# Shaping a nanobody against a four-helix bundle copper-binding protein

The target is a four-helix bundle copper-binding protein from Rikenellaceae.

Target sequence: MIMEDNILSLLNSIYECQSACKYCFNACLEEERIDMMRRCIKRTVECAEICEHTASSLAYTGDFTHEVLSICIKACEECAAECRKHNHLHCMECAKSCSECAEACHDYMDEYRKIA

Starting nanobody, numbered sequentially along its chain: DVQLVESGGGLVQAGGSLRLSCAASGFTVSKDDMYWGRQAPGKGREWVSGILYDGSSIAYASSVKGRFTISRDNAKNTLYLQMNNLKPEDTALYYCVKSLSRRPSFLYFRESDFYWGQGTQVTVSS

Modelled complex:
Amino acid sequence: MIMEDNILSLLNSIYECQSACKYCFNACLEEERIDMMRRCIKRTVECAEICEHTASSLAYTGDFTHEVLSICIKACEECAAECRKHNHLHCMECAKSCSECAEACHDYMDEYRKIA
Amino acid sequence: DVQLVESGGGLVQAGGSLRLSCAASGFTVSKDDMYWGRQAPGKGREWVSGILYDGSSIAYASSVKGRFTISRDNAKNTLYLQMNNLKPEDTALYYCVKSLSRRPSFLYFRESDFYWGQGTQVTVSS
């Protein structure tokens, strides 16, 4: 089966967000004021894990993919909101990628509803 | 043609201030993500600060946070970096940088994603 362009595009957005979150997680650990980064550290690692599961669910057409996408949207939006509180370049990258991922998940779910 | 011309560098004593300017032409600064980067002697390039095109986010490297302020003047099509409380470690060639990609990434620095100006030298004496 050939993967459709809309699924491939969504998967790319999810992988970019996962990568940005993992990078941001590590960069937060390198900050001098690591105590100020505690919530950002937690949000980024959790968002990265949820992104990985979401990509897997999409790939094998999981029975709970819609629920997983809903969780992914929430995790990405909350991670982006947390990262925006911090004026670090790695946080700016993470917030941007998470916002774009949440939007991509929203668009995919909206298109699925029209078909269904 | 896109051009980025940096100015305002010079020699300054530690604790001093400088304001860097970047005159842009060939595009509108408010329509692209804009950045400052620098390269210290014997080191690789590093990102210093960024401002997203819509003004939604401004960010800094941890080494300059609280001392440097990025801003832009859309009427003059100019990007600025106000540098206060300068340290010898801030000695570098400072570059104005524009994104060339919709989704540029600091993680995967690719020259095709960014356009770098010629740079302006900042030297901070102890």
């Amino acid at each position: 089966m050939i993967m459709e362009d809309n699924i491939l595009s969504l998967l790319n957005s999810i992988y970019e967000c996962q990568s940005a979150c993992k990078y941001c997680f590590n960069a937060c650990l390198e900050e001098e004021r690591i105590d100020m980064m505690r919530r950002c550290i937690k949000r980024t690692v959790e968002c990265a894990e949820i992104c990985e599961h979401t990509a897997s669910s999409l790939a094998y057409t999981g029975d709970f993919t819609h629920e997983v996408l809903s969780i992914c949207i929430k995790a990405c939006e909350e991670c982006a909101a947390e990262c925006r509180k911090h004026n670090h370049l790695h946080c700016m990258e993470c917030a941007k990628s998470c916002s774009e991922c949440a939007e991509a998940c929203h668009d995919y779910m909206d298109e699925y509803r029209k078909i269904a | 043609d896109v051009q980025l011309v940096e100015s305002g560098g010079g020699l300054v004593q530690a604790g001093g201030s400088l304001r860097l300017s970047c005159a842009a032409s060939g595009f509108t600064v408010s329509k692209d993500d804009m950045y400052w980067g620098r390269q210290a002697p014997g080191k690789g390039r590093e990102w210093v600060s960024g401002i997203l095109y819509d003004g939604s986010s401004i960010a800094y490297a941890s080494s300059v946070k609280g001392r440097f302020t990025i801003s832009r003047d859309n009427a003059k099509n100019t990007l600025y970096l106000q540098m206060n409380n300068l340290k010898p470690e801030d000695t570098a060639l400072y570059y104005c940088v524009k994104s060339l990609s919709r989704r540029p990434s600091f993680l995967y620095f690719r020259e095709s994603d960014f356009y770098w100006g010629q740079g302006t030298q900042v030297t901070v004496s102890s």

All structures here are predicted, and every binding outcome is computed from them rather than measured.

## The CDR2 loop

The first step is the binder swap I58→K. The starting design has no reliable placement on the target, so I58 has no contacts to describe. The variant ranks about the same and is set aside. K58 only grazes target H86, N87 and M92, probably too lightly to matter.

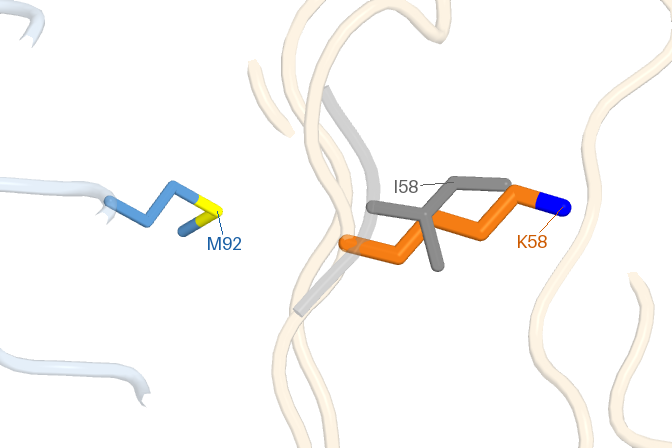
The swap I58→K near target M92, with the old side chain gray, the new one orange and the target blue. Each close-up shows one of several predicted models, with close polar atoms joined by dashes; a bond that most other predictions lack is treated as absent in the text.

Next come S57→V and A59→Y, again at positions without assignable contacts. The pair is a poorer predicted binder and is dropped. Its placement remains uncertain, so contacts cannot explain the decline.

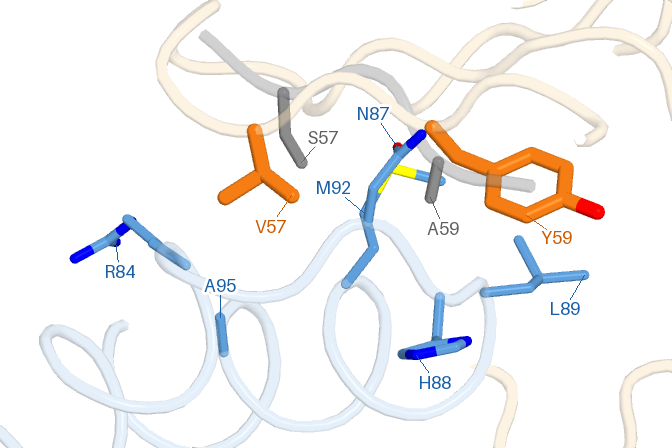
S57→V and A59→Y with target R84, N87, H88, L89, M92 and A95.

## The binder loops around target L89 to E100

In CDR3, F106→I exchanges an aromatic ring, whose partners are likewise unknown, for a branched aliphatic chain. Predicted affinity increases, and this becomes the working design. The nanobody now has a defined placement, with I106 resting against target L89 and E93. The smaller side chain may fit this helical surface more easily than the ring.

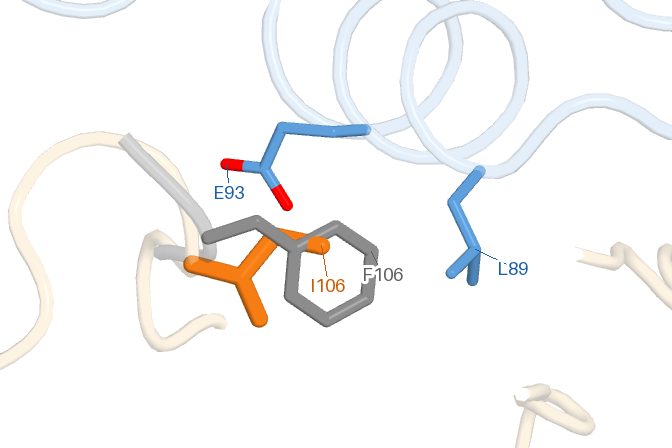
F106→I beside target L89 and E93.

The following step combines D33→Q in CDR1, S57→V in CDR2 and R103→W in CDR3. On the target, D33 forms a salt bridge with K96, S57 lies against M92, and R103 leans on E100. The variant ranks far lower and is discarded. It no longer docks convincingly. Losing the salt bridge is a plausible cause, but the three swaps cannot be separated.

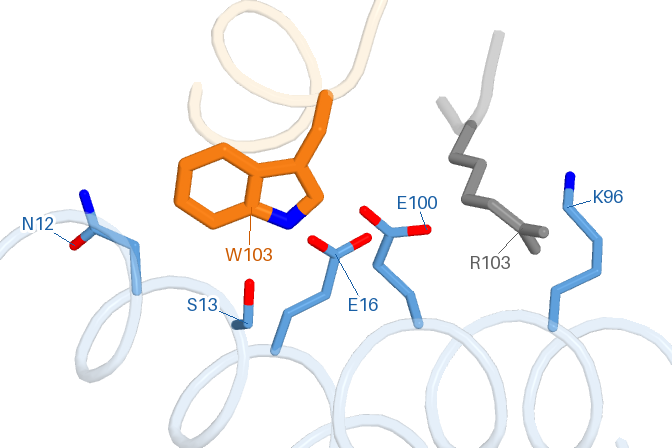
R103→W, laid onto the earlier design's pose, with target N12, S13, E16, K96 and E100.

Y35→F and L52→F alter two other partners of target K96. Y35 in CDR1 hydrogen-bonds to it, while L52 in CDR2 sits against both it and target M92. Together the swaps are predicted to weaken binding greatly, and neither is kept. No dependable pose remains, perhaps because of the missing hydroxyl, the added bulk at 52, or both.

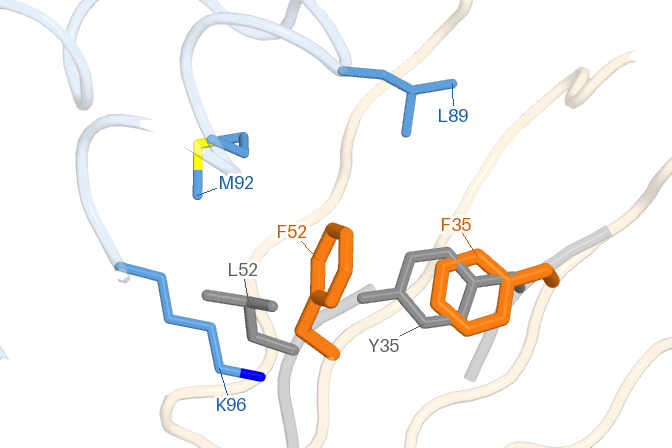
Y35→F and L52→F with target L89, M92 and K96.

D33→Y changes only the aspartate that pairs with target K96. This swap is predicted to be damaging, so D33 stays. The variant's placement is uncertain, suggesting that a bulky neutral ring cannot stand in for a short acid facing the lysine.

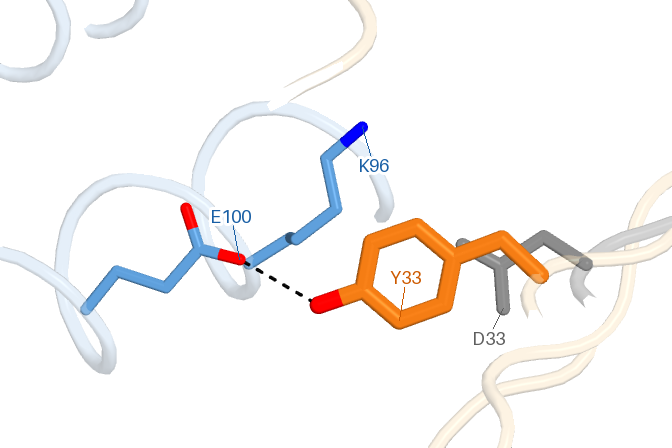
D33→Y near target K96 and E100.

In CDR3, P104→A replaces a proline whose backbone hydrogen-bonds to target K96. The result is a better predicted binder and becomes the working design. A104 keeps that bond, while hydrogen bonds from binder Y35 to target K96 and binder S62 to target E31 disappear. The contacts do not explain the gain, though removing the proline ring may let the loop relax.

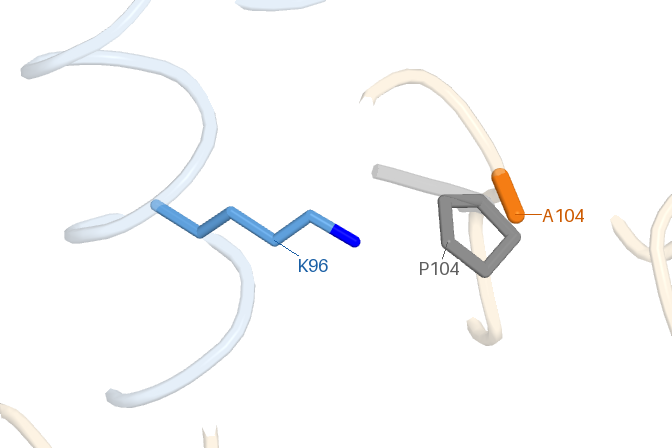
P104→A beside target K96.

S56→F enlarges a CDR2 residue that only brushes target R84. The swap is predicted to be tolerated, with no real gain, and is not carried forward. F56 finds no lasting partner, which may be why it matters little. Elsewhere, binder Y35 gains packing and a hydrogen bond with target E93, and binder S62 regains its bond to target E31, without lifting the rank.

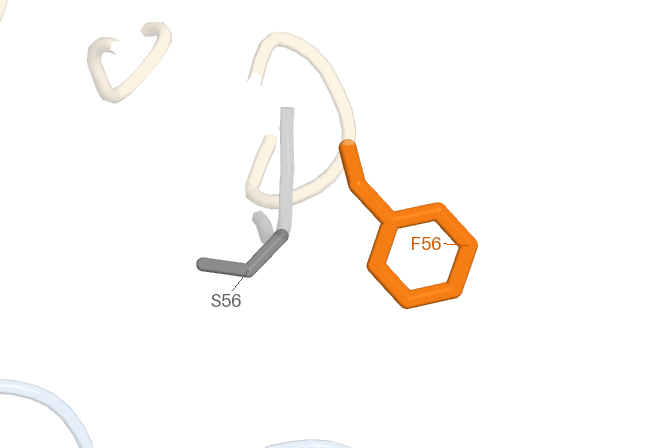
S56→F, with the old binder laid onto the new pose and no target residue close enough to draw.

## CDR3 between target E16 and E93

R103→F and I106→N come together. R103 now hydrogen-bonds to target S13 and forms a salt bridge with target E16, while I106 covers target L89 and E93. Predicted affinity decreases sharply, and both swaps are dropped. F103 merely skims target S13 and E100. N106 loses L89 but still meets E93, adding a backbone hydrogen bond. Binder Y35 and Y108 also gain hydrogen bonds, to target E93 and S19 respectively, yet these apparently cannot replace the lost charge pair and hydrophobic contact.

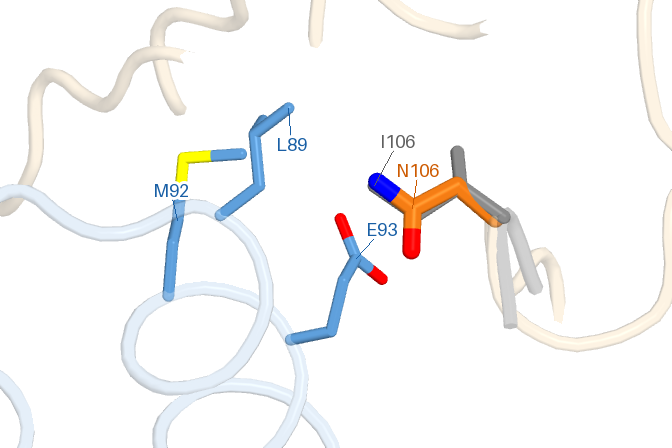
I106→N with target L89, M92 and E93.

S99→A and S105→N change two CDR3 serines. S99 has no persistent target contact, and S105 just reaches target E93. The variant ranks higher and becomes the working design. A99 still has no steady partner, whereas N105 lies against E93 and hydrogen-bonds to its backbone. Binder Y35 also engages E93, and binder S62 bonds to target E31 again. The longer reach of asparagine is a likely contributor, although A99 could help by shaping the loop.

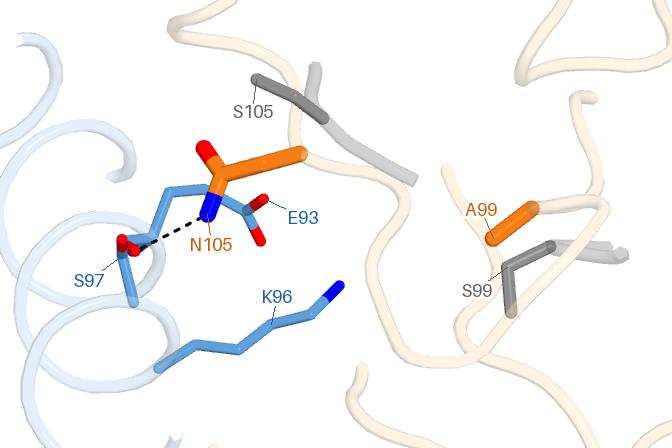
S99→A and S105→N with target E93, K96 and S97.

N105→D turns the amide bonded to the backbone of target E93 into an acid of similar size. This is a far poorer predicted binder, so N105 stays. D105 puts a negative charge near E93, and binder Y108 loses its packing against target A20. Repulsion is the likely reason, compounded by a carboxylate's inability to donate a hydrogen bond.

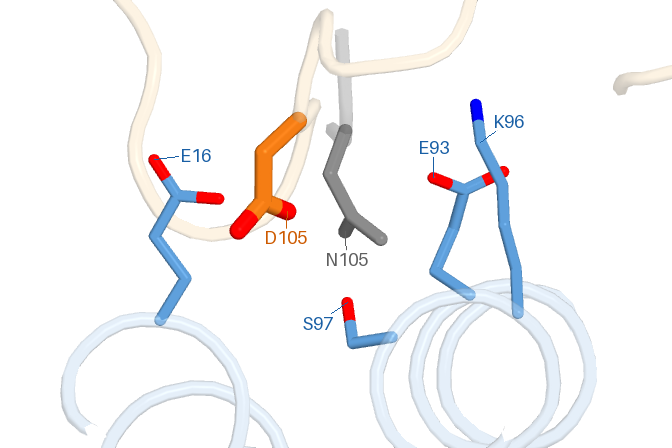
N105→D among target E16, E93, K96 and S97.

The next step joins G50→F in CDR2 with Y108→H and R110→A in CDR3. G50 lightly contacts target L89 and M92. Y108 lies against target E16 and A20 and hydrogen-bonds to target S97 and the E16 backbone, while R110 forms a salt bridge with E16. The combination is predicted to be severely damaging and is discarded. No reliable pose survives. Crowding at 50, a shorter ring at 108 and the lost charge at 110 could each contribute.

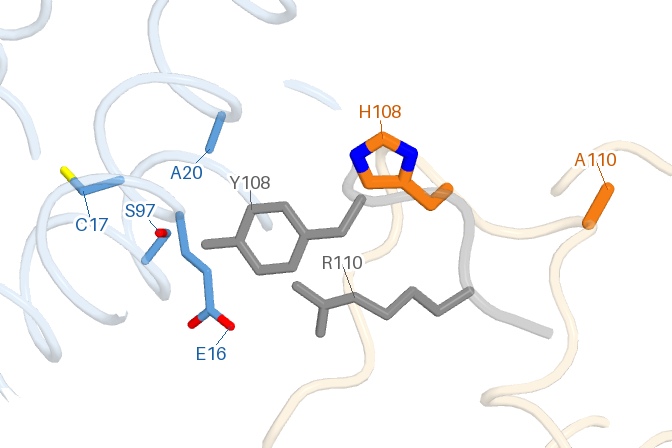
Y108→H and R110→A, laid onto the earlier design's pose, with target E16, C17, A20 and S97.

N105→S and Y108→F alter the asparagine bonded to target E93 and the tyrosine bonded to target E16 and S97. The variant ranks lower, leaving the working design unchanged. S105 hardly reaches E93, and F108 rests on target S19 and A20 without either hydrogen bond. Packing is also lost between binder Y35 and target E93, and between binder L107 and target H90 and C94. The missing polar groups may help seat the whole loop, though their shares are unknown.

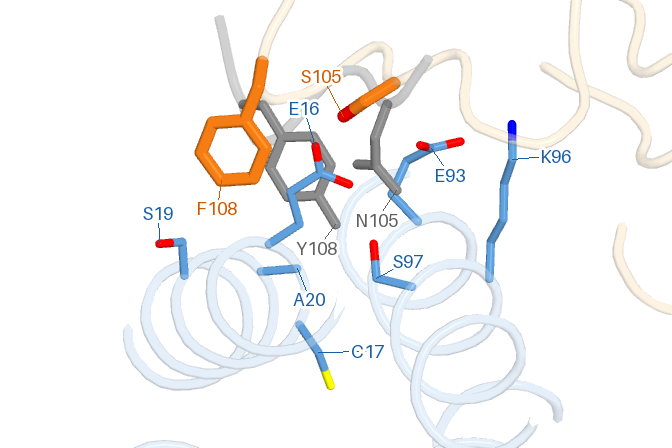
N105→S and Y108→F with target residues including E16, S19, A20, E93 and S97.

R103→M, on its own, replaces the arginine that bonds to target S13 and E16. Predicted affinity is essentially unchanged, and the working design keeps R103. M103 makes only glancing contact with target E16 and E100. This salt bridge therefore seems dispensable, perhaps because binder R110 also pairs with E16. Its loss alone is unlikely to explain the earlier fall with R103→F and I106→N.

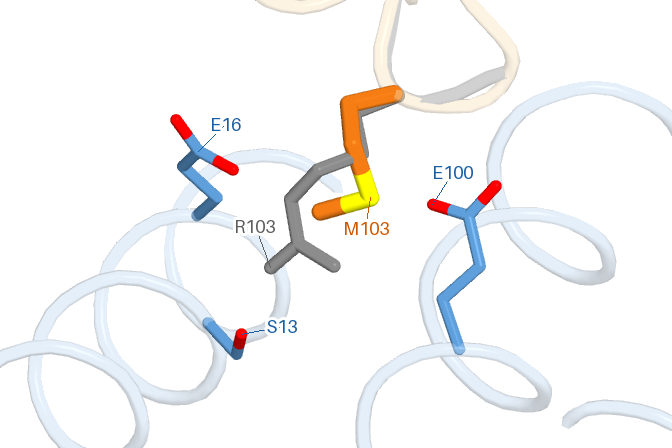
R103→M near target S13, E16 and E100.

## The helical surfaces around target A20, M92 and S97

S57→L, L100→N and L107→I span CDR2 and CDR3. S57 touches target M92, L100 has no stable partner, and L107 nestles among target A20, Y23, H90, E93 and C94. The trio is predicted to strengthen binding and enters the working design. L57 reaches target R84 as well as M92, N100 stays unengaged, and I107 keeps every partner except H90. Binder L52 gains packing against target K96, and binder Y108 shifts its packing from target A20 to S97. Broader nonpolar contact at 57 may help, but no swap is tested alone.

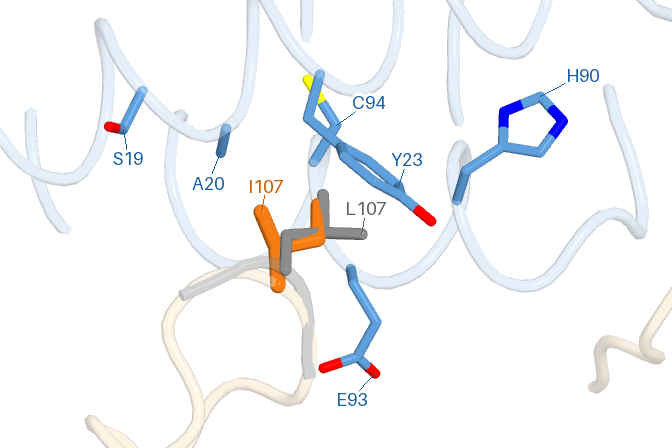
L107→I among target S19, A20, Y23, H90, E93 and C94.

A104→E and Y108→N replace the alanine whose backbone bonds to target K96 and the tyrosine that lies across target E16 and S97, hydrogen-bonding to the latter. The variant ranks much lower and is not kept. E104 retains the backbone bond, N108 bonds to target S19 instead, and binder R103 loses its salt bridge to E16. Likely causes are the missing ring and an added negative charge on an already acidic surface.

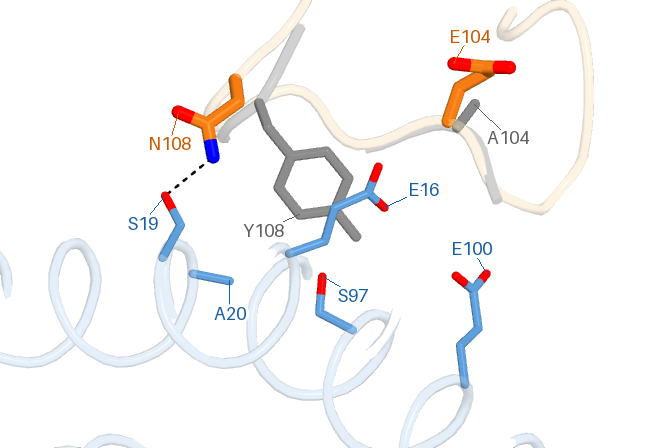
A104→E and Y108→N with target E16, S19, A20, S97 and E100.

## The whole interface

The best design overall carries S57→L, S99→A, L100→N, P104→A, S105→N, F106→I and L107→I. It is a far better predicted binder than the start, with a confidently modelled interface.

Final sequence: DVQLVESGGGLVQAGGSLRLSCAASGFTVSKDDMYWGRQAPGKGREWVSGILYDGSLIAYASSVKGRFTISRDNAKNTLYLQMNNLKPEDTALYYCVKANSRRANIIYFRESDFYWGQGTQVTVSS

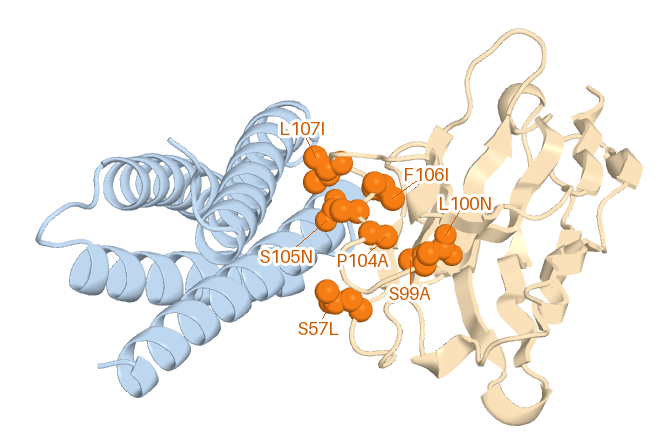
The final complex, with the target pale blue, the binder pale orange and side chains that differ from the start as orange spheres.

The predictions favor a CDR3 that lies across the target's helices, with alanine rather than proline at 104, a neutral hydrogen-bond donor at 105 facing target E93, and branched hydrophobic residues at 106 and 107 against target L89, A20 and Y23. Tyrosine at 108 supplies both packing and a hydrogen bond to target S97. Binder R103 and R110 meet target E16, although 103 also tolerates methionine.

Outside CDR3, the favored design offers D33 and Y35 to target K96, and leucines at 52 and 57 to target M92. Binder A59 and framework Y60 and K65 hold the stretch from target N87 to L89, while framework S62 bonds to target E31.

The predictions argue most directly against an acid at binder position 105 and against trading D33 for tyrosine. With less certainty, because these swaps come in groups, they also discourage replacing Y108, making 106 polar, or adding aromatic bulk at 50, 52 or 59.